What is the target? It is a KTSC domain-containing protein from Bacteroidota, and the chain shown may be only one domain of it. The binder is a nanobody, a single antibody domain that grips its target mainly through three loops, CDR1, CDR2 and CDR3. Residues are numbered sequentially along each chain, not by an antibody scheme.

Target sequence: MIKHLHIIFFLFLAACNSGGSNPENADRISCGHIPENFSSYHEAISVIEKSDFKYSDDVNTTRSSWIRGARFYSCSGNEGYFIIETDNGIYIHKNMPVHVWNAFKTADSFGRFYNAYIKNNYQLLLN

Starting binder sequence: QVQLQESGGGLVQAGGSLRLSCAASGTSISLYRNGWYRQAPGKERELVAGIFILGGTKYADSVKGRFTISRDNAKNTVYLQMNSLKPEDTAVYYCAVWRRLGEPGSPPEDYWGQGTQVTVSS

In silico complex, binder last:
Amino acid sequence: MIKHLHIIFFLFLAACNSGGSNPENADRISCGHIPENFSSYHEAISVIEKSDFKYSDDVNTTRSSWIRGARFYSCSGNEGYFIIETDNGIYIHKNMPVHVWNAFKTADSFGRFYNAYIKNNYQLLLN
Amino acid sequence: QVQLQESGGGLVQAGGSLRLSCAASGTSISLYRNGWYRQAPGKERELVAGIFILGGTKYADSVKGRFTISRDNAKNTVYLQMNSLKPEDTAVYYCAVWRRLGEPGSPPEDYWGQGTQVTVSS
Repeated sequence: MIKHLHIIFFLFLAACNSGGSNPENADRISCGHIPENFSSYHEAISVIEKSDFKYSDDVNTTRSSWIRGARFYSCSGNEGYFIIETDNGIYIHKNMPVHVWNAFKTADSFGRFYNAYIKNNYQLLLN
Repeated sequence: QVQLQESGGGLVQAGGSLRLSCAASGTSISLYRNGWYRQAPGKERELVAGIFILGGTKYADSVKGRFTISRDNAKNTVYLQMNSLKPEDTAVYYCAVWRRLGEPGSPPEDYWGQGTQVTVSS
């Protein structure tokens, strides 16, 4: 578990391969400055993309028939944002415990686990 | 305003290779699903390859093992490397970005390039 978090720091940002920069003039957001509330999913996903979380992790979803990606981002290491991409769209959850994330990663079915334990919980409420 | 511009098309012999590029402006491609579609004369437009927002990839069965989609976030550009080209790959190739946010009432968002011709001669 802990070793996966370390590995994630190096590779997750391989997608960031990041050394890359968005051609827009983006400022990165540190953990102490991430807004607590958002007015839309559009705002939330943009802020999360710009944020330097202390912990981040993902899981290979190639074995799923309809889950196309899932990521966990945390400042505290105890709870965080969970983002899941399905054929139907992107869903964002807040305050999800790390132990739920760890159980999701090892679930027999990502879709059944999501529907049973995550979908109706940890809602990102919009203001 | 989001704009997509394809390049890299052209005429190539069967068995050859081409690399298509799609330069985006007005948004970050990392916030969208990115895809290459193609349309041959008399046929419907079909997805060739896609990158999901969170990084997974998908390919049409007809191109698996021959085509590779990738993106470079620093250049805000999506690529399609096409190897072992066949006459059946002849089509106009379109770059597209797409997403659907799961917020109730959010419309799907999609943007398309103008297309670039790929012609594979036997």

What does the site look like? On the target, one side is a helix carrying Y41, H42, I45, S46 and E49. Beside it lie strands with R68, G69, A70, R71, Y73, I83, E85 and T86, then G89, I90, Y91 and I92, with D87 and N88 in a loop between them. The surface mixes greasy patches with charge: E49, E85 and D87 are acidic, R68 and R71 basic. In the starting pose, the binder's CDR1 sits near E49 and E85, CDR2 lies over the strands, and CDR3 reaches the helix and I90.

How are the answers known? Structures and effects alike are computed from modelled interfaces; nothing here was measured in a laboratory.

The starting design is the first baseline. In the computational model, does L54->F tighten or loosen the complex with the target? The binder's L54, in CDR2, packs against G69, A70, R71, I83, I84 and E85, and its backbone hydrogen-bonds to R71 and E85.

Prediction: It tightens the complex. F54 still packs on G69, A70, R71, I83 and E85, though it gives up I84 and the backbone bond to R71. Elsewhere, R99 gains packing on I90. A likely reason is that the larger aromatic side chain covers this mixed patch better. F54 joins the baseline.

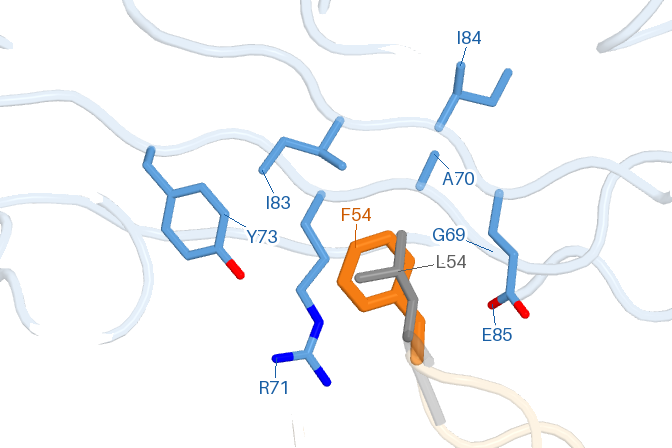
Binder change L54->F, with the old side chain gray, the new one orange, and target residues G69, A70, R71, Y73, I83, I84 and E85 blue. These views use one predicted model apiece and draw its polar contacts as dashes; the discussion ignores those that don't recur across predictions.

Does R33->S + R99->S improve predicted binding, or is it a liability? In CDR1, R33 forms a salt bridge with target E85 and its side chain hydrogen-bonds to the backbone of T86. In CDR3, R99 hydrogen-bonds to H42 and packs on I90.

Prediction: It's a serious liability, much worse than the baseline, which stays as it was. The model finds no reliable placement for the variant, so there are no new contacts to read. Serine is short and uncharged, so losing the salt bridge to E85 probably matters, but the two changes can't be separated.

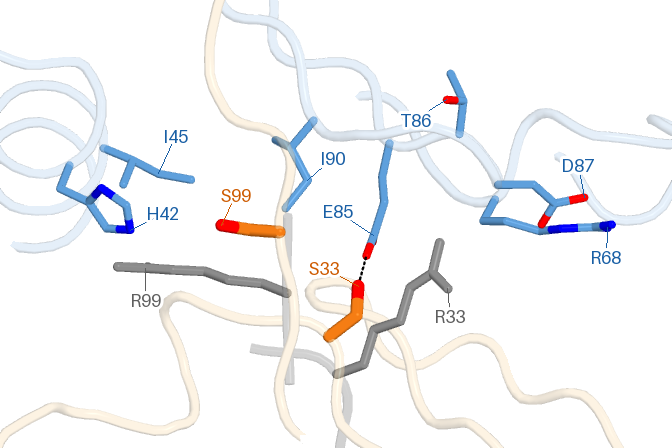
Binder changes R33->S and R99->S near target residues H42, I45, R68, E85, T86, D87 and I90.

If S28->D + R100->S were made, would you call the result a stronger or weaker predicted binder? S28, in CDR1, only grazes target E49. R100, in CDR3, pairs backbone to backbone with I90.

Prediction: Much weaker, so the baseline is kept. S100 retains the backbone pairing with I90, but the pose shifts, and R99 trades its packing on I90 for packing on H42. D28 now sits close to E49, and repulsion between two negative charges is a plausible cause.

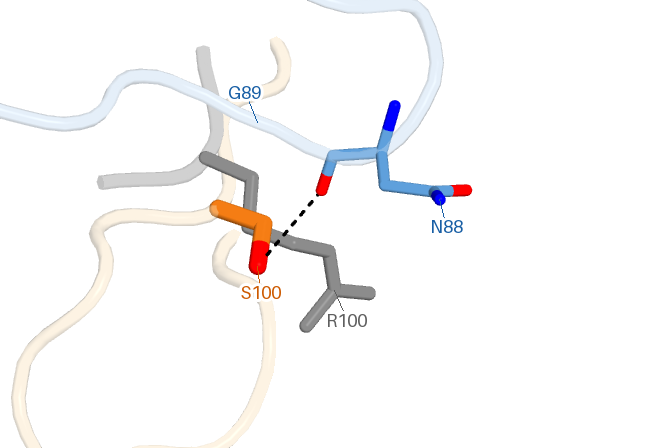
Binder change R100->S near target residues N88 and G89.

I'm curious, and would appreciate your insight, about whether S28->N + F54->Q is predicted to leave the target bound more firmly than the baseline does. S28 has only that slight touch on E49, while F54 packs on G69, A70, R71, I83 and E85 and hydrogen-bonds to E85 through its backbone.

Prediction: No, far less firmly, and the baseline stands. The modelled pose is too uncertain to assign contacts to either new residue. Glutamine is polar and lacks the aromatic ring, which may suit this packing position poorly, although S28->N could also contribute.

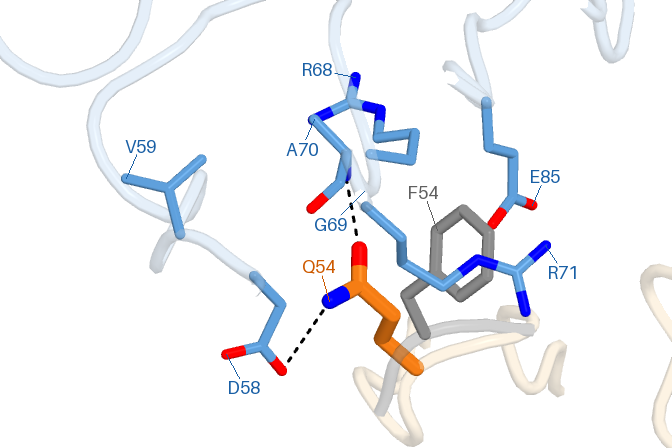
Binder change F54->Q near target residues D58, V59, R68, G69, A70, R71 and E85.

Would F54->Q + L101->M help or hurt the predicted interaction with the target? F54 has the same CDR2 contacts as before. L101, in CDR3, packs on Y41, H42, I45 and I90, bridging the helix and a strand.

Prediction: Hurt, and badly; the baseline is unchanged. Again the model can't place the variant dependably. The swap of an aromatic for a polar side chain at 54 is a reasonable suspect, but the effect of methionine at 101 isn't isolated.

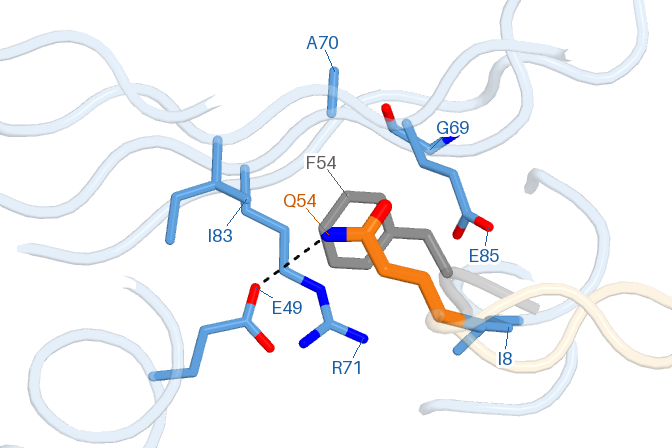
Binder change F54->Q near target residues I8, E49, G69, A70, R71, I83 and E85.

In the computational model, does L31->D + G102->V tighten or loosen the complex? L31, in CDR1, packs on I45 and E49 of the target helix. G102, in CDR3, pairs backbone to backbone with I90.

Prediction: It loosens the complex severely, and neither change is kept. No trustworthy arrangement emerges at the interface. Aspartate would replace a greasy side chain with a negative one beside the acidic E49, a likely handicap; valine's share remains unknown.

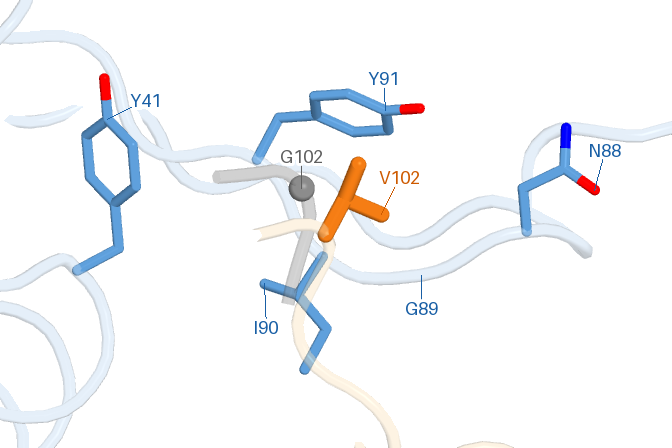
Binder change G102->V near target residues Y41, N88, G89, I90 and Y91.

Does F54->H + R100->K improve predicted binding, or is it a liability? F54 still packs across G69, A70, R71, I83 and E85, with its backbone bonded to E85. R100 meets I90 through backbone pairing.

Prediction: It's a large liability, and the baseline carries on. The predicted pose is unreliable, so any new contacts are unknown. Histidine keeps a ring but is more polar than phenylalanine, which may weaken the packing at 54. The pairing with R100->K leaves that unproven.

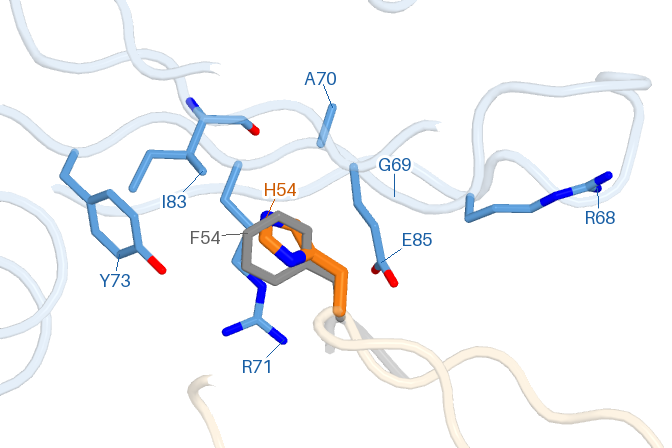
Binder change F54->H, with the variant laid onto the earlier design's pose, near target residues R68, G69, A70, R71, Y73, I83 and E85.

If F52->A were made, would you call the result a stronger or weaker predicted binder? F52, in CDR2, packs on target R68 and E85.

Prediction: Weaker, so F52 stays. A52 has only slight contact with E85 and none listed with R68, and the pose shifts. The likely reason is size: alanine's small side chain can't replace the surface that the phenylalanine ring covers.

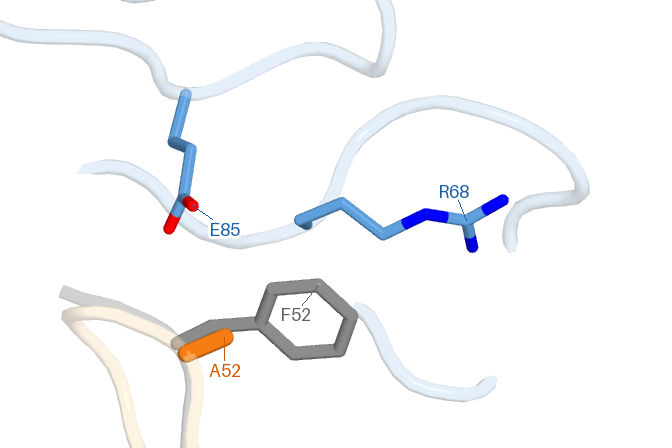
Binder change F52->A near target residues R68 and E85.

I'm curious, and would appreciate your insight, about whether R33->K is predicted to leave the target bound more firmly than the baseline does. R33 has its salt bridge to E85 and a side-chain hydrogen bond to the backbone of T86.

Prediction: No, less firmly, and R33 is retained. K33 comes near E85, T86 and D87 but makes only faint contact, with neither the salt bridge nor the hydrogen bond. Lysine keeps the positive charge, so charge alone seems not to be enough here; arginine's larger hydrogen-bonding group probably matters too.

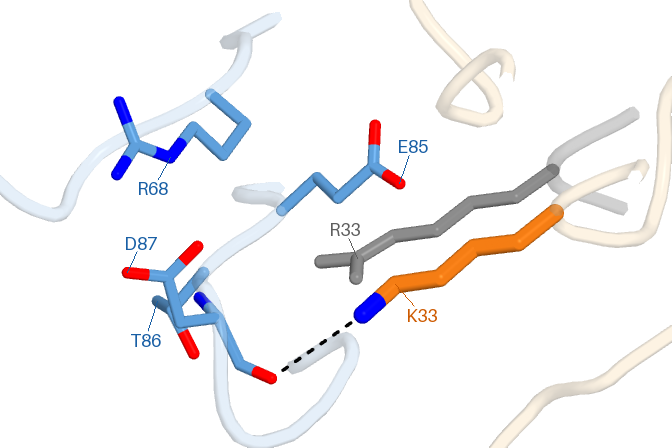
Binder change R33->K near target residues R68, E85, T86 and D87.

Would L101->Q + E103->T help or hurt the predicted interaction with the target? L101 packs on Y41, H42, I45 and I90. E103, also in CDR3, packs on Y41 and L126, and its side chain hydrogen-bonds to the backbone of Y41.

Prediction: Hurt, by a wide margin, so both residues remain. The model offers no dependable pose. A polar glutamine in the largely greasy surroundings of position 101 is a plausible cause, though the change at 103 came with it.

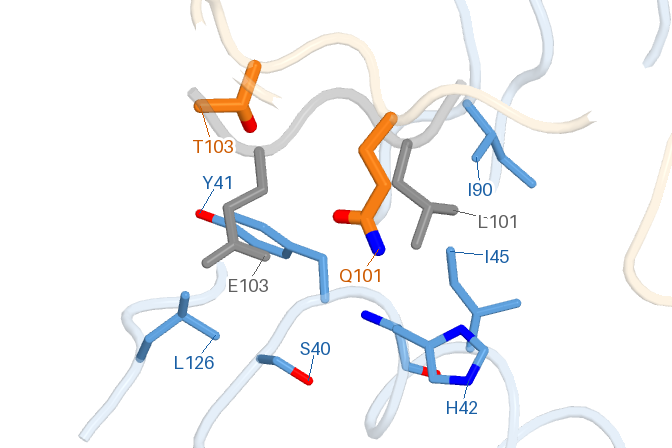
Binder changes L101->Q and E103->T near target residues S40, Y41, H42, I45, I90 and L126.

In the computational model, does K58->E + E103->N tighten or loosen the complex? K58, in CDR2, has no steady contact with the target. E103 has its packing on Y41 and L126 and its bond to the backbone of Y41.

Prediction: It tightens the complex by a large margin, and both changes enter the baseline. Yet E58 still has no steady contact, and N103 only brushes Y91. Elsewhere, L31 gains packing on S46, and Y32 packs on and hydrogen-bonds to H42, while F54 loses packing on E85 and R99 loses I90. These contacts don't clearly explain so large a gain, nor show which change drives it.

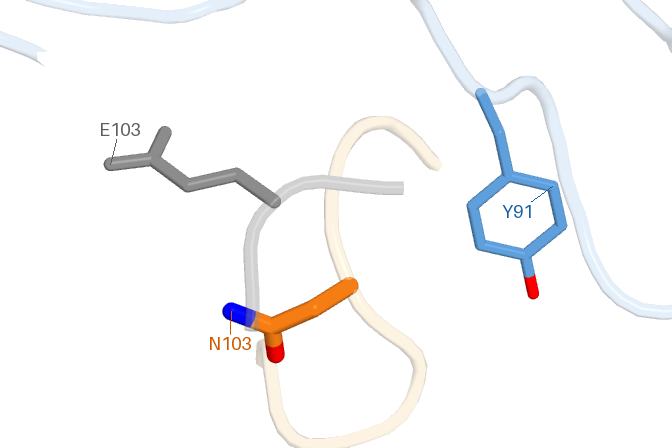
Binder change E103->N, with the old binder laid onto the new pose, near target residue Y91.

Does F52->A + P104->V improve predicted binding, or is it a liability? In the updated baseline, F52 packs on R68 and E85, and P104, in CDR3, packs on Y91.

Prediction: It's a heavy liability, and neither change is adopted. A52 barely reaches E85, and V104 leaves Y91 for a faint touch on Y41. Lost aromatic surface at 52 probably contributes, as F52->A also did poorly alone; how much the proline change adds is unclear.

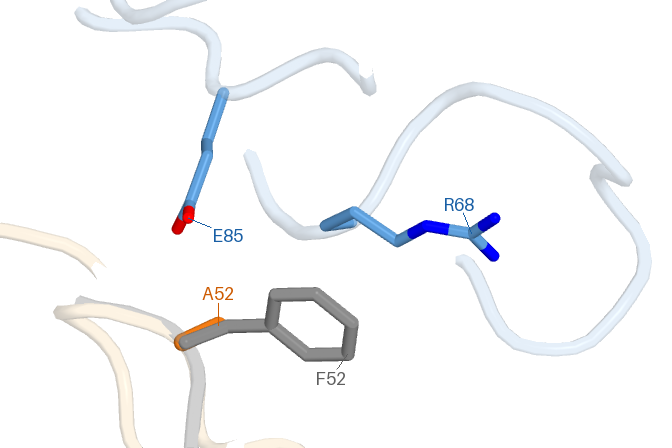
Binder change F52->A near target residues R68 and E85.

If L101->F + G102->L were made, would you call the result a stronger or weaker predicted binder? L101 packs on Y41, H42, I45, I90 and I92. G102 has no side chain to offer and meets I90 through backbone pairing.

Prediction: Stronger, and both changes join the baseline. F101 packs on the same five residues. L102 keeps the backbone pairing and adds packing on N88, G89, I90 and Y91. R33 now hydrogen-bonds to the backbone of D87, and F54 regains E85 but loses A70. The added greasy surface at 102 is a likely contributor, though the two changes aren't separated.

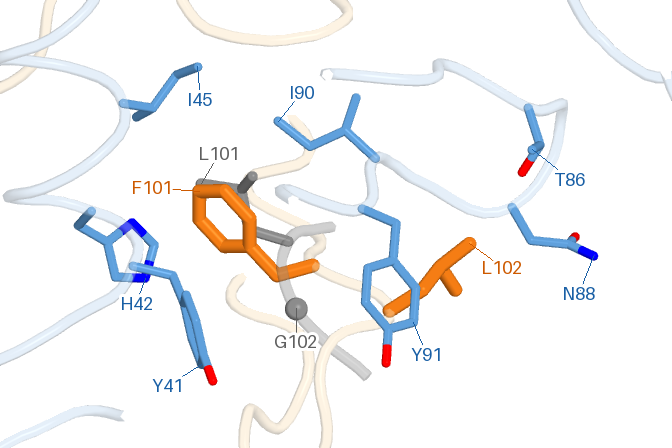
Binder changes L101->F and G102->L near target residues Y41, H42, I45, T86, N88, I90 and Y91.

I'm curious, and would appreciate your insight, about whether L31->N + F101->L is predicted to leave the target bound more firmly than the baseline does. L31 packs on I45, S46 and E49; F101 packs on Y41, H42, I45, I90 and I92.

Prediction: No, about as firmly, so the baseline isn't replaced. N31 keeps only I45, and L101 keeps Y41, H42 and I90, while P104 gains packing on Y91. The lost contacts would suggest a penalty that the prediction doesn't show, and the contacts don't settle why.

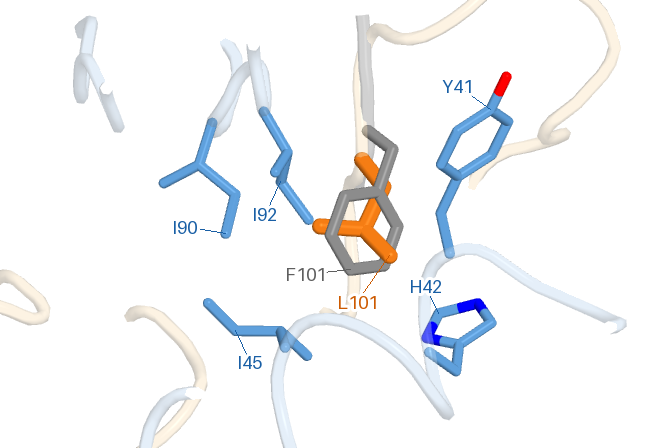
Binder change F101->L near target residues Y41, H42, I45, I90 and I92.

Would Y32->I + F52->H help or hurt the predicted interaction with the target? Y32, in CDR1, packs on and hydrogen-bonds to H42. F52 packs on R68 and E85.

Prediction: Hurt, so both aromatic residues stay. I32 has no steady contact, whereas H52 keeps R68 and E85 and adds a hydrogen bond to E85. The pose shifts: S30 bonds to E49, R33 regains its salt bridge with E85 and F54 packs on A70, but L31 loses S46 and F54 loses its backbone bond to E85. With gains and losses so mixed, the contacts don't explain the result.

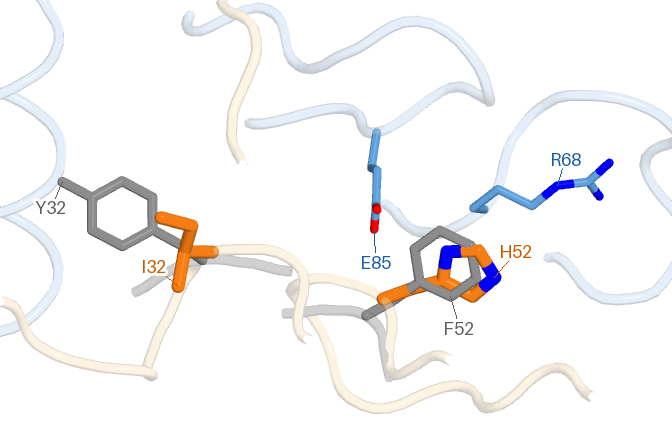
Binder changes Y32->I and F52->H, with the old binder laid onto the new pose, near target residues R68 and E85.

In the computational model, does F54->N + F101->Y tighten or loosen the complex? F54 packs on G69, R71, I83 and E85, with a backbone bond to E85. F101 packs on Y41, H42, I45, I90 and I92.

Prediction: It loosens the complex drastically, and the baseline holds. No reliable pose is available for either residue. Asparagine is small and polar, a poor substitute for an aromatic ring that packs at 54, but tyrosine's part in the loss can't be judged.

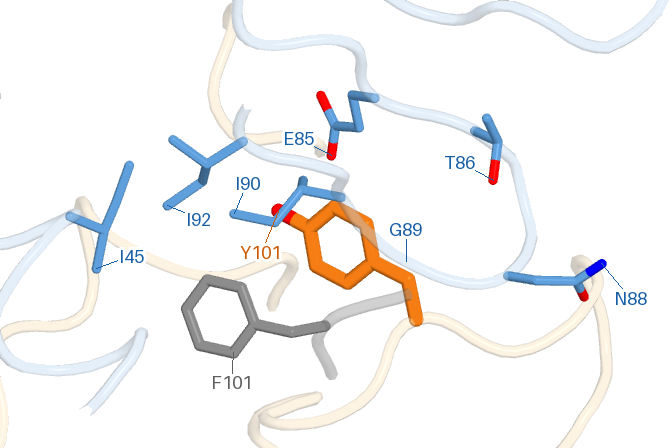
Binder change F101->Y, with the variant laid onto the earlier design's pose, near target residues I45, E85, T86, N88, G89, I90 and I92.

Does R100->V improve predicted binding, or is it a liability? R100's listed contact is its backbone pairing with I90.

Prediction: Neither; it's close to neutral, and R100 remains in the baseline. V100 keeps the pairing. F54 gains A70, while Y32 loses its packing and hydrogen bond to H42. Because position 100 works through its backbone, its side chain probably matters little.

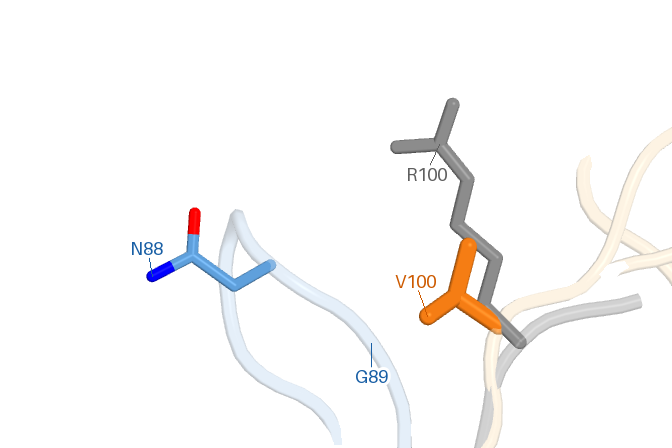
Binder change R100->V near target residues N88 and G89.

If F54->L + N103->E were made, would you call the result a stronger or weaker predicted binder? Both changes restore starting residues. F54 packs on G69, R71, I83 and E85, with its backbone bonded to E85; N103 packs on Y41 and Y91, and its side chain hydrogen-bonds to the backbone of I92.

Prediction: Weaker, so the baseline stays. L54 gains A70 and a backbone bond to R71, and E103 matches N103's contacts. W98 gains N88 and G89, but Y32 loses H42. The contacts don't account for the drop, though it agrees with the earlier preference for phenylalanine over leucine at 54.

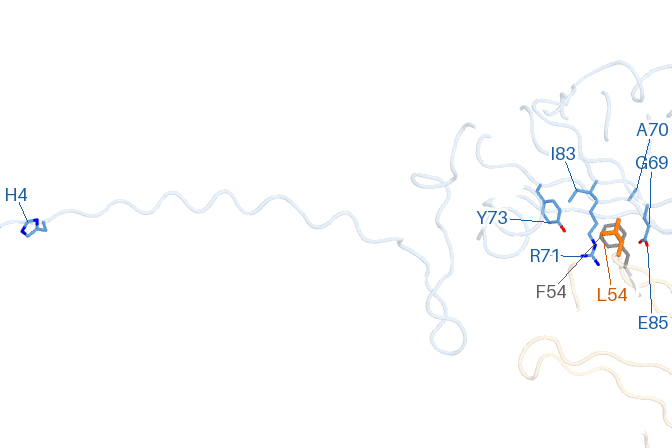
Binder change F54->L near target residues H4, G69, A70, R71, Y73, I83 and E85.

Which design comes out best overall? It is the baseline carrying L54->F, K58->E, E103->N, L101->F and G102->L, predicted to bind far better than the start.

Final binder sequence: QVQLQESGGGLVQAGGSLRLSCAASGTSISLYRNGWYRQAPGKERELVAGIFIFGGTEYADSVKGRFTISRDNAKNTVYLQMNSLKPEDTAVYYCAVWRRFLNPGSPPEDYWGQGTQVTVSS

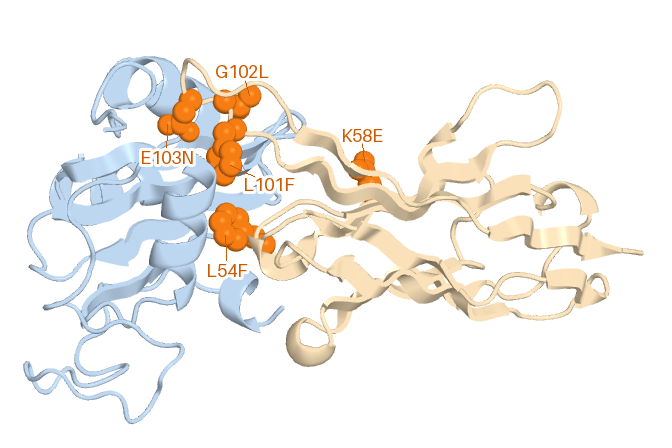
The whole final complex, with the target pale blue, the binder pale orange, and the side chains that differ from the start as orange spheres.

What does this target want from a binder? The predictions favor a broad aromatic side chain at 54, over G69, R71, I83 and E85. Leucine there is second best, and every variant with a polar residue at 54 fares far worse, though always with a second change. They also favor phenylalanine at 52, beside R68 and E85: alanine alone is worse, and histidine is worse in company with Y32->I.

Position 33 favors arginine, facing the acidic stretch around E85 and D87; even lysine falls short. Position 101 calls for a large greasy side chain between the helix and I90. Phenylalanine and leucine both appear workable, while the variants with glutamine, methionine or tyrosine do badly alongside other changes. At 102, leucine adds packing around N88 to Y91, but its benefit isn't separated from that of F101. Asparagine at 103 reaches Y41, Y91 and the backbone of I92, yet its gain arrived together with K58->E.

Position 100 needs its backbone pairing with I90 more than any particular side chain. Near E49, the predictions advise against new negative charge: the variants with aspartate at 28 or 31 both fare far worse, though neither was tried alone. In short, the computed preference is for aromatic and greasy packing, an arginine facing the acids, and CDR3 backbone pairing left intact.